The target is a type II toxin-antitoxin system RelE/ParE family toxin from Streptosporangiaceae, possibly a single domain of it.

Target sequence: MAFTIILGSKIAEEQVDSLTDSEFAALMEVYETLRLVPENGEKLKREAPDGSAIRMITHRGIEVIYHIVGHAVEVVIIRVNRFPT

Starting antibody Fv, with heavy (H:) and light (L:) chains each numbered sequentially: VH: DVQLQESGPSLVKPSQTLSLTCSVTGDSISRGMWSWIRKFPGNRLEYMGYVYTKDKGGYNPSLKSRISITRDTSKNQYYLDLNSVTTEDTATYYCANRELEYWGQGTLVTVSA VL: DIVLTQSPATLSVTPGNSVSLSCRASQSVSIFLHWYQQKSHESPRLLIKAVSTLQSGIPSRFSGSGSGTDFTLSINSVETEDFGMYFCQQDRGFQMTFGGGTKLEIK

Folding the sequences together gives this model.
Amino acid sequence: MAFTIILGSKIAEEQVDSLTDSEFAALMEVYETLRLVPENGEKLKREAPDGSAIRMITHRGIEVIYHIVGHAVEVVIIRVNRFPT
Amino acid sequence: DVQLQESGPSLVKPSQTLSLTCSVTGDSISRGMWSWIRKFPGNRLEYMGYVYTKDKGGYNPSLKSRISITRDTSKNQYYLDLNSVTTEDTATYYCANRELEYWGQGTLVTVSA
Amino acid sequence: DIVLTQSPATLSVTPGNSVSLSCRASQSVSIFLHWYQQKSHESPRLLIKAVSTLQSGIPSRFSGSGSGTDFTLSINSVETEDFGMYFCQQDRGFQMTFGGGTKLEIK
Repeated sequence: MAFTIILGSKIAEEQVDSLTDSEFAALMEVYETLRLVPENGEKLKREAPDGSAIRMITHRGIEVIYHIVGHAVEVVIIRVNRFPT
Repeated sequence: DVQLQESGPSLVKPSQTLSLTCSVTGDSISRGMWSWIRKFPGNRLEYMGYVYTKDKGGYNPSLKSRISITRDTSKNQYYLDLNSVTTEDTATYYCANRELEYWGQGTLVTVSA
Repeated sequence: DIVLTQSPATLSVTPGNSVSLSCRASQSVSIFLHWYQQKSHESPRLLIKAVSTLQSGIPSRFSGSGSGTDFTLSINSVETEDFGMYFCQQDRGFQMTFGGGTKLEIK
């Protein structure tokens, strides 16, 4: 089942917009994983307002914070952070 | 209830820039990725590219030197600019969401001297 | 570049008969293979998402199958409204491509 990626905040939008080309390519690779198996991300201690777990994946210097809206088959991106090198 | 509609000129001269607008209702364009596709005479479809954020998107490598896809979230519109057109760019142009679930009606653009 | 090859290019069928349309990818596209119908003077219509997921409003006579590089759209008991163009499309890694299409026409 392929999930739809939704950009869930203005902050996430600004973070994506600021990425370098290499970082953006890394984000697109994370999105391939999220479209297939979004449940593979590490659960964090916090929940989204709808009660779903907030999850995290790190990849090639990028940290992606998201939650899953299972009934809509959507992944909502909350944050896209740079990971210290 | 997502609806998309293309607008722009139907005739463009060679070497000019083809410029089209997609107007979106029923969803905010800031929440996802938004695409342009074209269909050539002979029923061949070509994905042209998408816009995601103000400065992020992706382009078909065959068009990379000539294409720009931009957006204006305040108008809920996004745009195609294709530079230096030739008669081989004659096609029906469609806007669509990233998942290609919702399509505009299409607009035929003819490139002719 | 992932090339999608559709066969046959044209398929003539009498209404009531069943058909299968083939799409072959030059390399694996995982489950990111989708099927579209386009009738004359209309925009493409998504029929099947991710190999086998029938979209809302699409008749149950349409089905999809396959994996990796080989995919099939099946139409059980073709109806007159089914004639038109059928395209496969892949979106693995956001490098989207379309197949060349199969024209389904009345025999």

Every structure and binding outcome here was computed by a model, and none was measured.

We began with L:I31R in CDR-L1 and L:F94P in CDR-L3, and by the model this design was far less likely to bind. L:I31 had rested against the target's M1 and L36, and L:F94 against its M28 and Y31. Neither replacement held a contact, and L:G93 lost its backbone hydrogen bond to the target's E32. Proline may have distorted the loop, though either mutation could have been responsible.

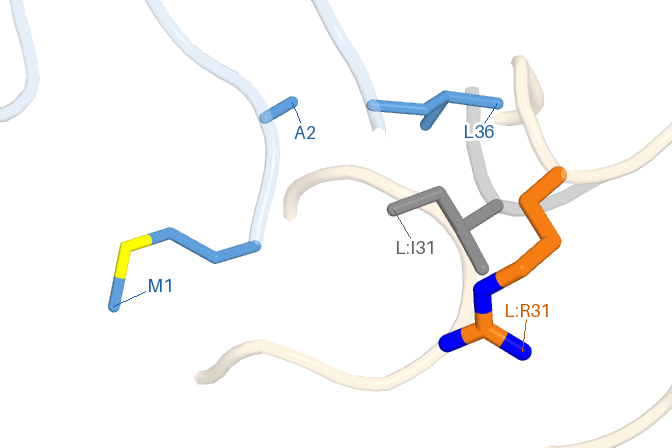
L:I31R beside the target's M1, A2 and L36, with the old side chain gray, the new one orange and target residues blue. Each close-up shows one of several predicted models, with close polar atoms joined by dashes; the description keeps to bonds found in a majority of the models.

Round two paired H:E99H in CDR-H3 with L:D91Q in CDR-L3, and binding became less likely in the model. H:E99 had lain against the target's T4, which histidine only grazed. L:Q91 still hydrogen-bonded to the target's R35, but a neutral amide could not reproduce the aspartate's salt bridge, a plausible cost.

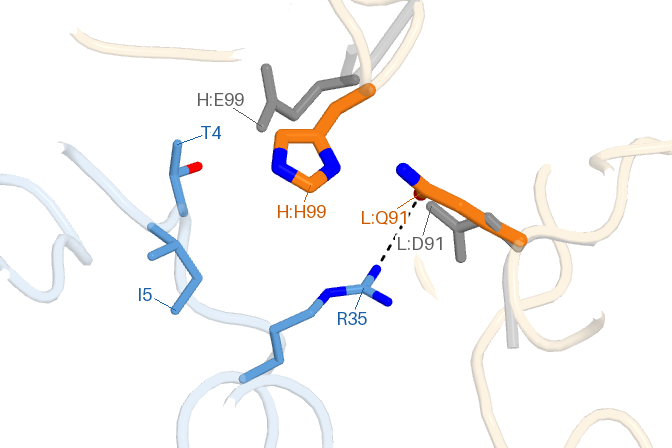
L:D91Q and H:E99H with the target's T4, I5 and R35.

Next came H:R31Y in CDR-H1 and L:R92E in CDR-L3, which the model judged far less likely to bind. Tyrosine preserved the backbone hydrogen bond to the target's L7 but lost the arginine's contact with I6 on the same strand. L:R92 had only brushed the target's E32, and glutamate now set one negative charge beside another.

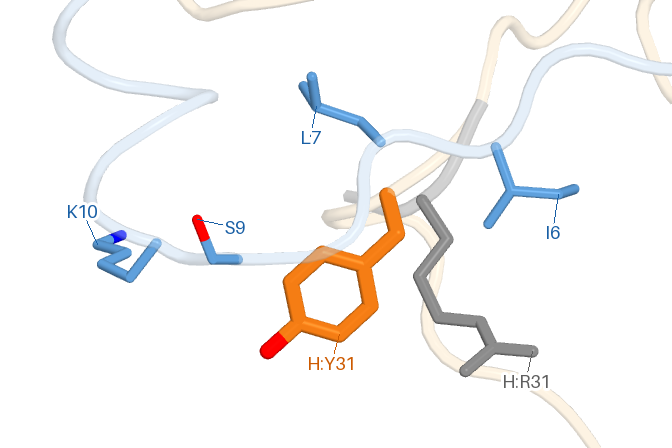
H:R31Y with the target's I6, L7, S9 and K10.

Round four combined H:D55R in CDR-H2 with L:G93R in CDR-L3. The result was more likely to bind, by the model, and became the parent sequence. H:D55 had sat against the target's D17, acid against acid; arginine kept the backbone hydrogen bond and turned that pairing into a salt bridge. L:R93 traded glycine's backbone hydrogen bond to the target's E32 for another salt bridge. Better charge matching probably helped, although we could not divide the credit.

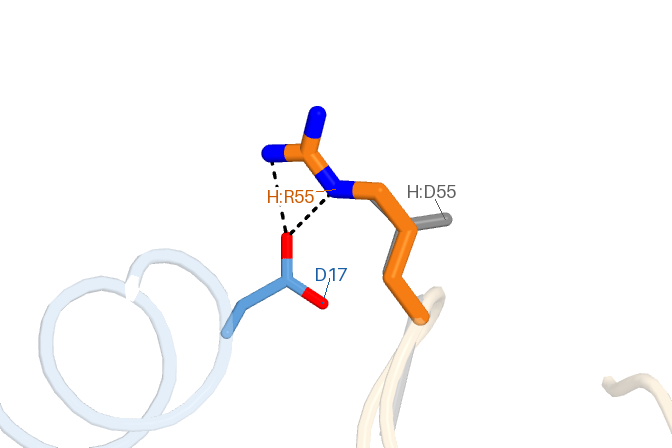
H:D55R with the target's D17.

With H:Y50N and H:Y52S, both in CDR-H2, the model found binding far less likely. H:Y50 had been marginal, but H:Y52 had nestled among the target's L7, V16, F24 and Y31, hydrogen-bonding to Y31. The variant could not be placed reliably, so its contacts were unknown. Presumably serine was too small for that largely hydrophobic patch.

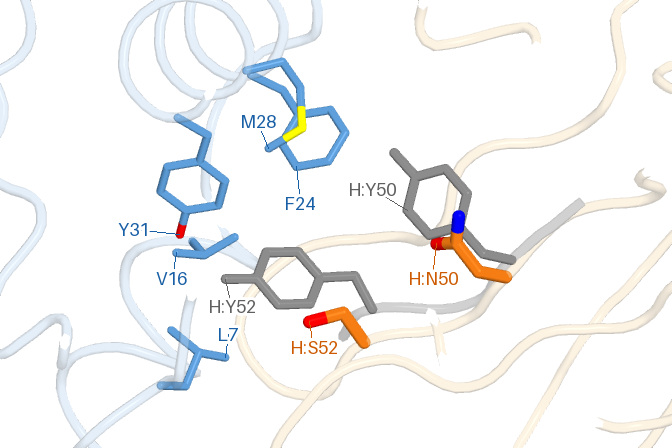
H:Y52S and H:Y50N, laid onto the parent's pose, with the target's L7, V16, F24, M28 and Y31.

Round six tried H:Y52T with L:F32Y in CDR-L1, and modelled binding was far less likely. Of the tyrosine's partners, threonine reached only the target's F24. L:F32 had touched the target's A2, R35 and L36, whereas L:Y32 retained just L36. Contacts from H:M33 and L:I31 also disappeared, suggesting that both chains fitted less snugly.

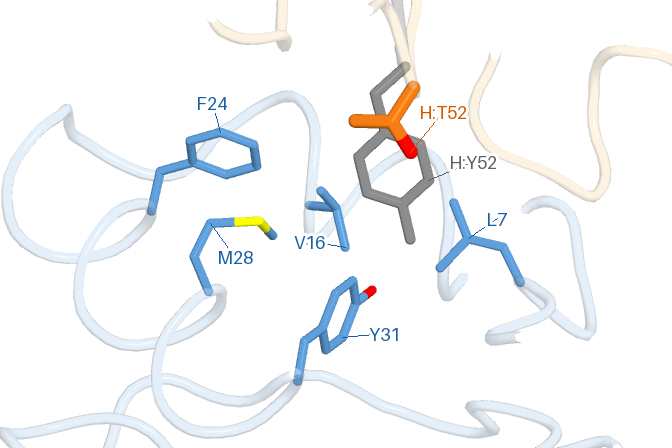
H:Y52T with the target's L7, V16, F24, M28 and Y31.

H:T53D in CDR-H2 and L:F94L followed, giving a design far less likely to bind, by the model. H:T53 had leaned on the target's V16 and D17 and hydrogen-bonded to D17; aspartate made no lasting contact, perhaps repelled by that acid. The antibody adopted a different pose, with L:L94 leaving the target's M28 to touch A25 and form a backbone hydrogen bond with E29.

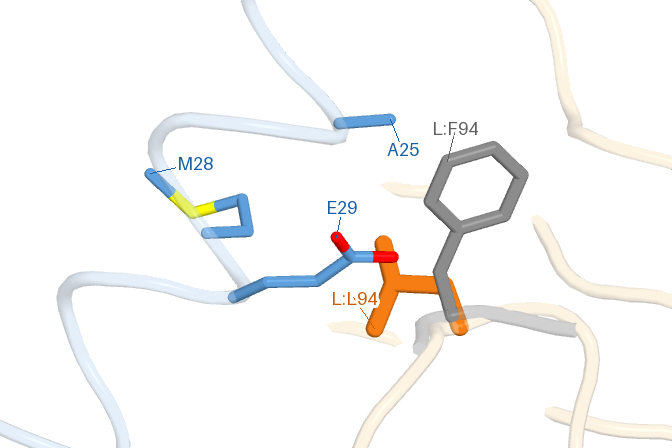
L:F94L, with the old binder laid onto the new pose, beside the target's A25, M28 and E29.

In round eight, H:Y52L and L:I31L made binding less likely in the model. H:L52 still met the target's L7 and F24 but lost V16 and Y31, hydrogen bond included, so hydrophobicity alone seemed a partial substitute for tyrosine. L:L31 let go of the target's M1 and L36. A new salt bridge from H:R31 to the target's E74 did not compensate.

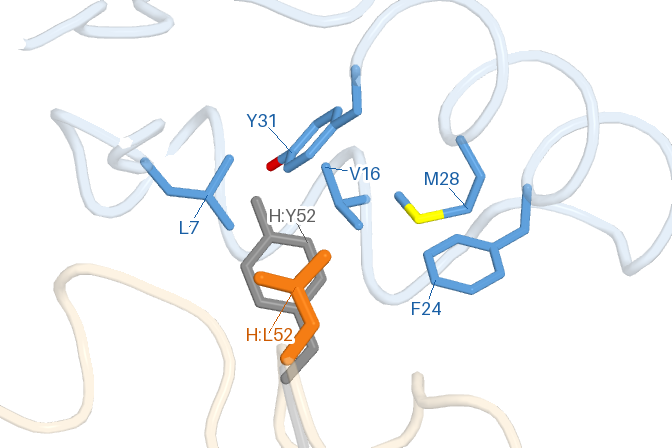
H:Y52L with the target's L7, V16, F24, M28 and Y31.

Round nine joined H:G57Y in CDR-H2 to L:R92E, and the modelled likelihood of binding stayed about the same, so we kept the parent sequence. Glycine had skimmed the target's F24, and tyrosine found no stable partner. L:E92 again faced the target's E32, and L:R93 lost its salt bridge there, while L:F94 gained contacts with the target's E32 and R35. This tolerance hinted that H:R31Y had been the costlier mutation in round three, although the parent had since changed.

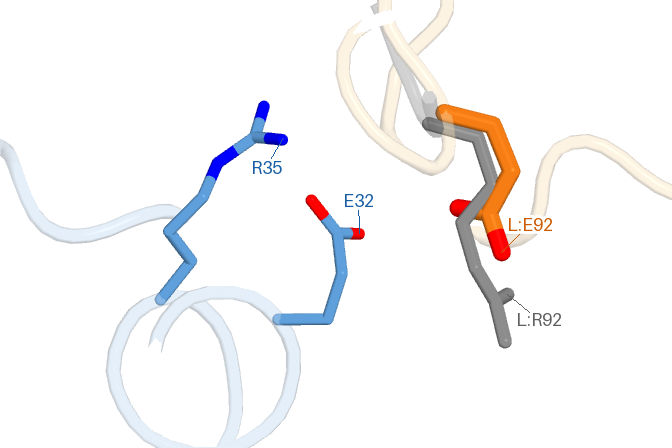
L:R92E with the target's E32 and R35.

Then we had H:R31W with L:D91L, a pair the model rated far less likely to bind. Tryptophan kept the backbone bond to the target's L7 and touched L7 and S9, but, like tyrosine, lost I6. Leucine kept the backbone bond to the target's R35 and lay against it without a salt bridge. Both mutations thus repeated losses seen in earlier setbacks.

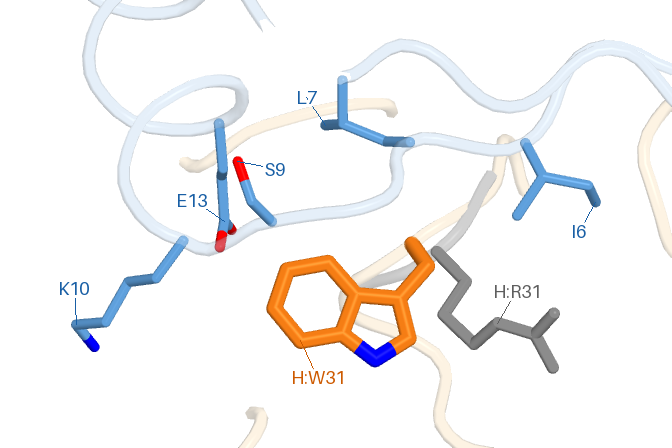
H:R31W with the target's I6, L7, S9, K10 and E13.

Round eleven introduced H:G57R and, in CDR-L3, L:Q95R. By the model this design was more likely to bind, and it became the parent sequence. Neither arginine held on to the target, and the residues they replaced had made little or no contact. Elsewhere, L:R92 formed a salt bridge with the target's E32, which L:F32 now also touched, while contacts from H:M33, L:I31 and L:F32 to the target's Y31, M1 and A2, respectively, lapsed. Extra positive charge may have suited this acidic surface, but direct contacts did not explain the gain.

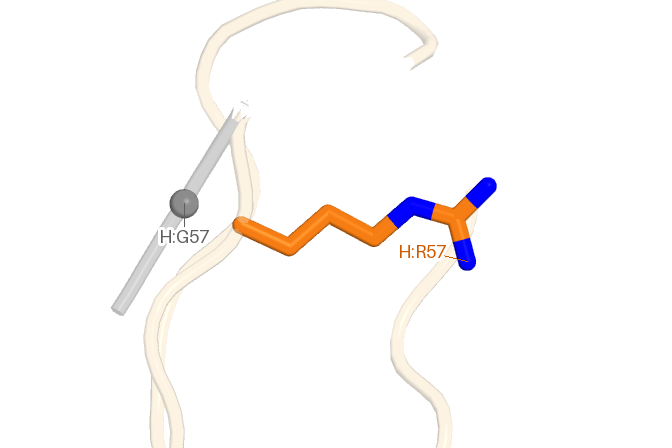
H:G57R, with no target residue close enough to be drawn.

H:Y52R together with H:R98K in CDR-H3 left the antibody far less likely to bind, according to the model. No trustworthy pose emerged. Lysine preserved the positive charge that H:R98 had held near the target's R35, so the likelier cause was replacing the tyrosine ring with a charged group at a hydrophobic patch.

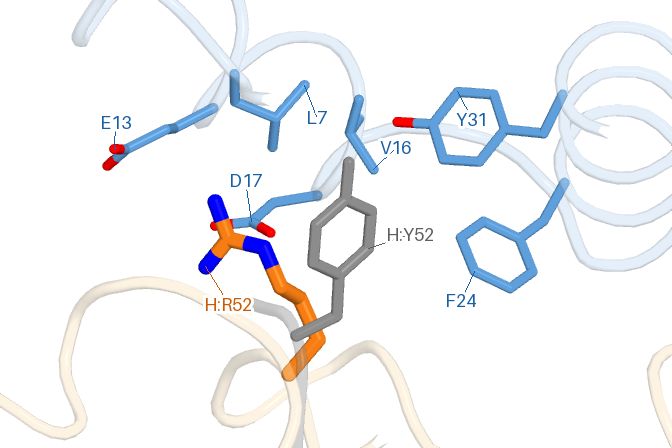
H:Y52R with the target's L7, E13, V16, D17, F24 and Y31.

Round thirteen brought L:F32E and the framework mutation L:K49Q, and the model considered binding far less likely. The phenylalanine had covered the target's E32, R35 and L36; glutamate hardly reached E32 or L36. L:D91 lost its backbone bond to the target's R35, and L:R92 its salt bridge to E32. L:Q49 settled against the target's A2, which lysine had only skimmed, but losing the ring probably mattered more.

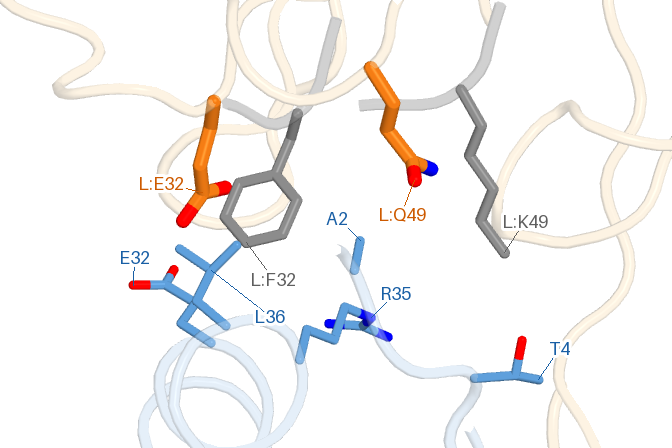
L:F32E and L:K49Q with the target's A2, T4, E32, R35 and L36.

After H:R55K and L:F94S, the design was about as likely to bind as its parent, by the model, and was not carried forward. Lysine stayed against the target's D17 and kept the backbone bond, without the salt bridge. Serine gave up the phenylalanine's contacts with the target's M28 and Y31. Those contacts therefore looked dispensable, which pointed to other causes in rounds one and seven.

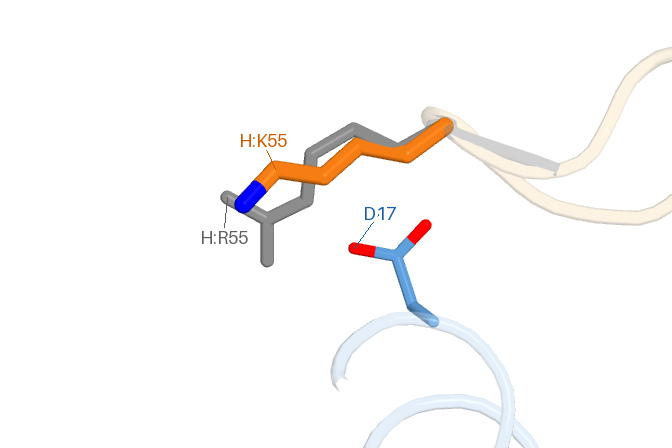
H:R55K with the target's D17.

Round fifteen made L:F32A and L:D91G, and the modelled chance of binding fell sharply. Alanine kept only a faint touch on the target's L36, and glycine lost both the salt bridge and the backbone bond to R35. The pose shifted, and H:E99 paired with the target's R35 instead, apparently a poor substitute for the light chain's grip.

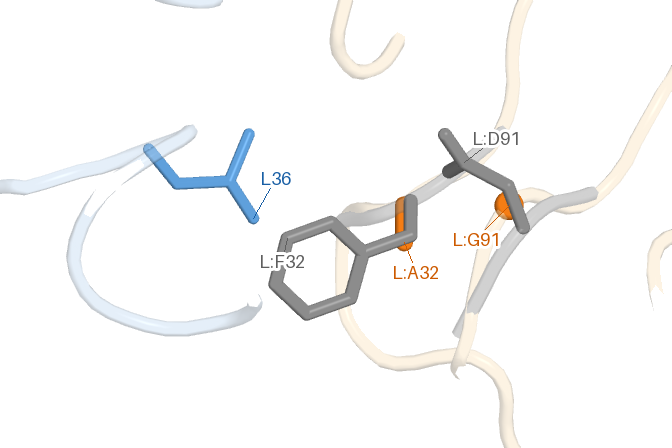
L:F32A and L:D91G, with the old binder laid onto the new pose, beside the target's L36.

For H:R55N with L:I31L, the model saw binding as about equally likely, and the parent sequence stayed. Asparagine replaced the salt bridge to the target's D17 with a hydrogen bond, and leucine touched the target's L36 as isoleucine had. This suggested that H:55 mainly needed to avoid a negative charge, and that H:Y52L had been the main liability in round eight.

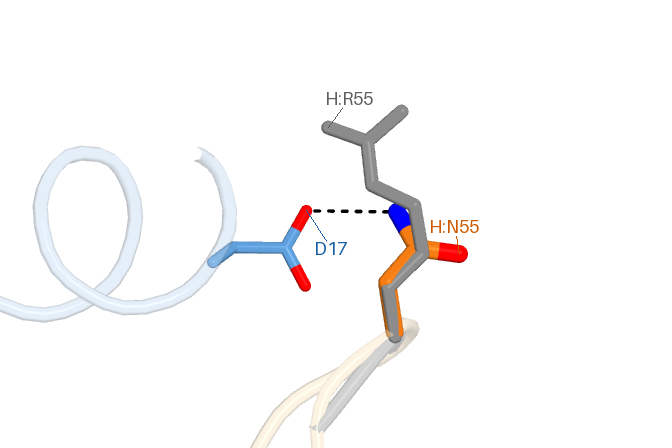
H:R55N with the target's D17.

Round seventeen combined H:G58S in CDR-H2 with H:R98Q. The design was more likely to bind, by the model, and became the parent sequence. Neither glycine nor serine at H:58 held a target contact. Glutamine removed the positive charge beside the target's R35 and hydrogen-bonded to the backbone of its I5. That offered a reasonable explanation, though the serine's share was never isolated.

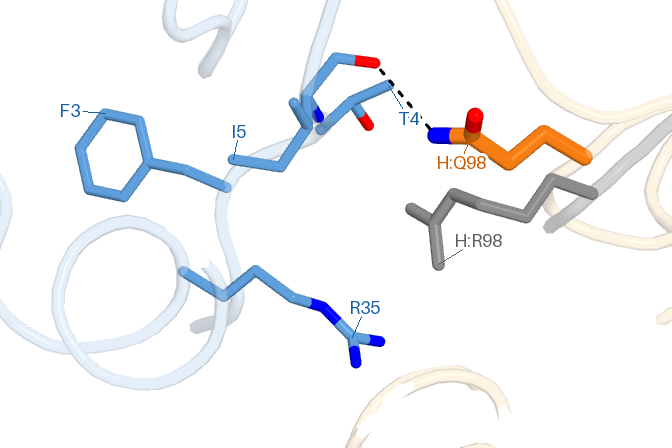
H:R98Q with the target's F3, T4, I5 and R35.

This was the best design overall, carrying H:D55R, H:G57R, H:G58S, H:R98Q, L:G93R and L:Q95R. The model found it far more likely to bind than the starting antibody and was confident of its interface.

Final sequence: VH: DVQLQESGPSLVKPSQTLSLTCSVTGDSISRGMWSWIRKFPGNRLEYMGYVYTKRKRSYNPSLKSRISITRDTSKNQYYLDLNSVTTEDTATYYCANQELEYWGQGTLVTVSA VL: DIVLTQSPATLSVTPGNSVSLSCRASQSVSIFLHWYQQKSHESPRLLIKAVSTLQSGIPSRFSGSGSGTDFTLSINSVETEDFGMYFCQQDRRFRMTFGGGTKLEIK

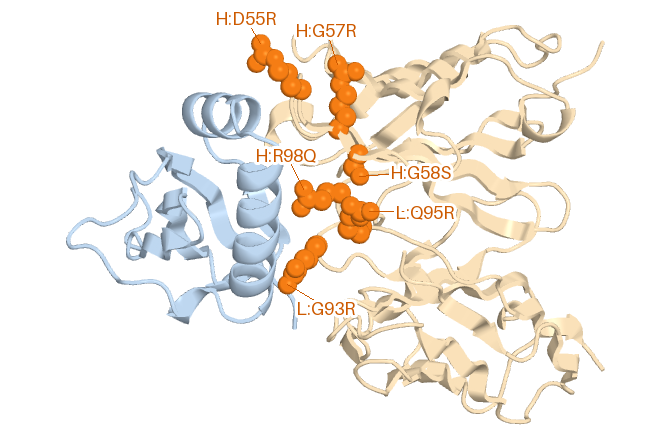
The whole final complex, with the target pale blue, the binder pale orange and side chains that differ from the start as orange spheres.

So what did this target want? With the caution that mutations always came in pairs, the predictions favored tyrosine at H:52 against the target's L7, V16, F24 and Y31, phenylalanine at L:32 against its R35 and L36, and aspartate at L:91 to pair with R35. They also favored keeping arginine at H:31 along the target's I6 and L7. Every design that replaced one of these was less likely to bind, by the model.

Around those anchors, the predictions favored matching charge. Near the target's D17, that meant threonine at H:53 and a basic or neutral polar residue at H:55. Near its R35, it meant a neutral hydrogen-bonding side chain at H:98. The best design also had arginines at L:92 and L:93 facing the target's E32, with L:R93 reaching E29 as well, although acid at L:92 was tolerated once. The predictions argued against acids beside the target's D17, aromatic rings at H:31, and shrinking or charging the aromatic anchors at H:52 and L:32.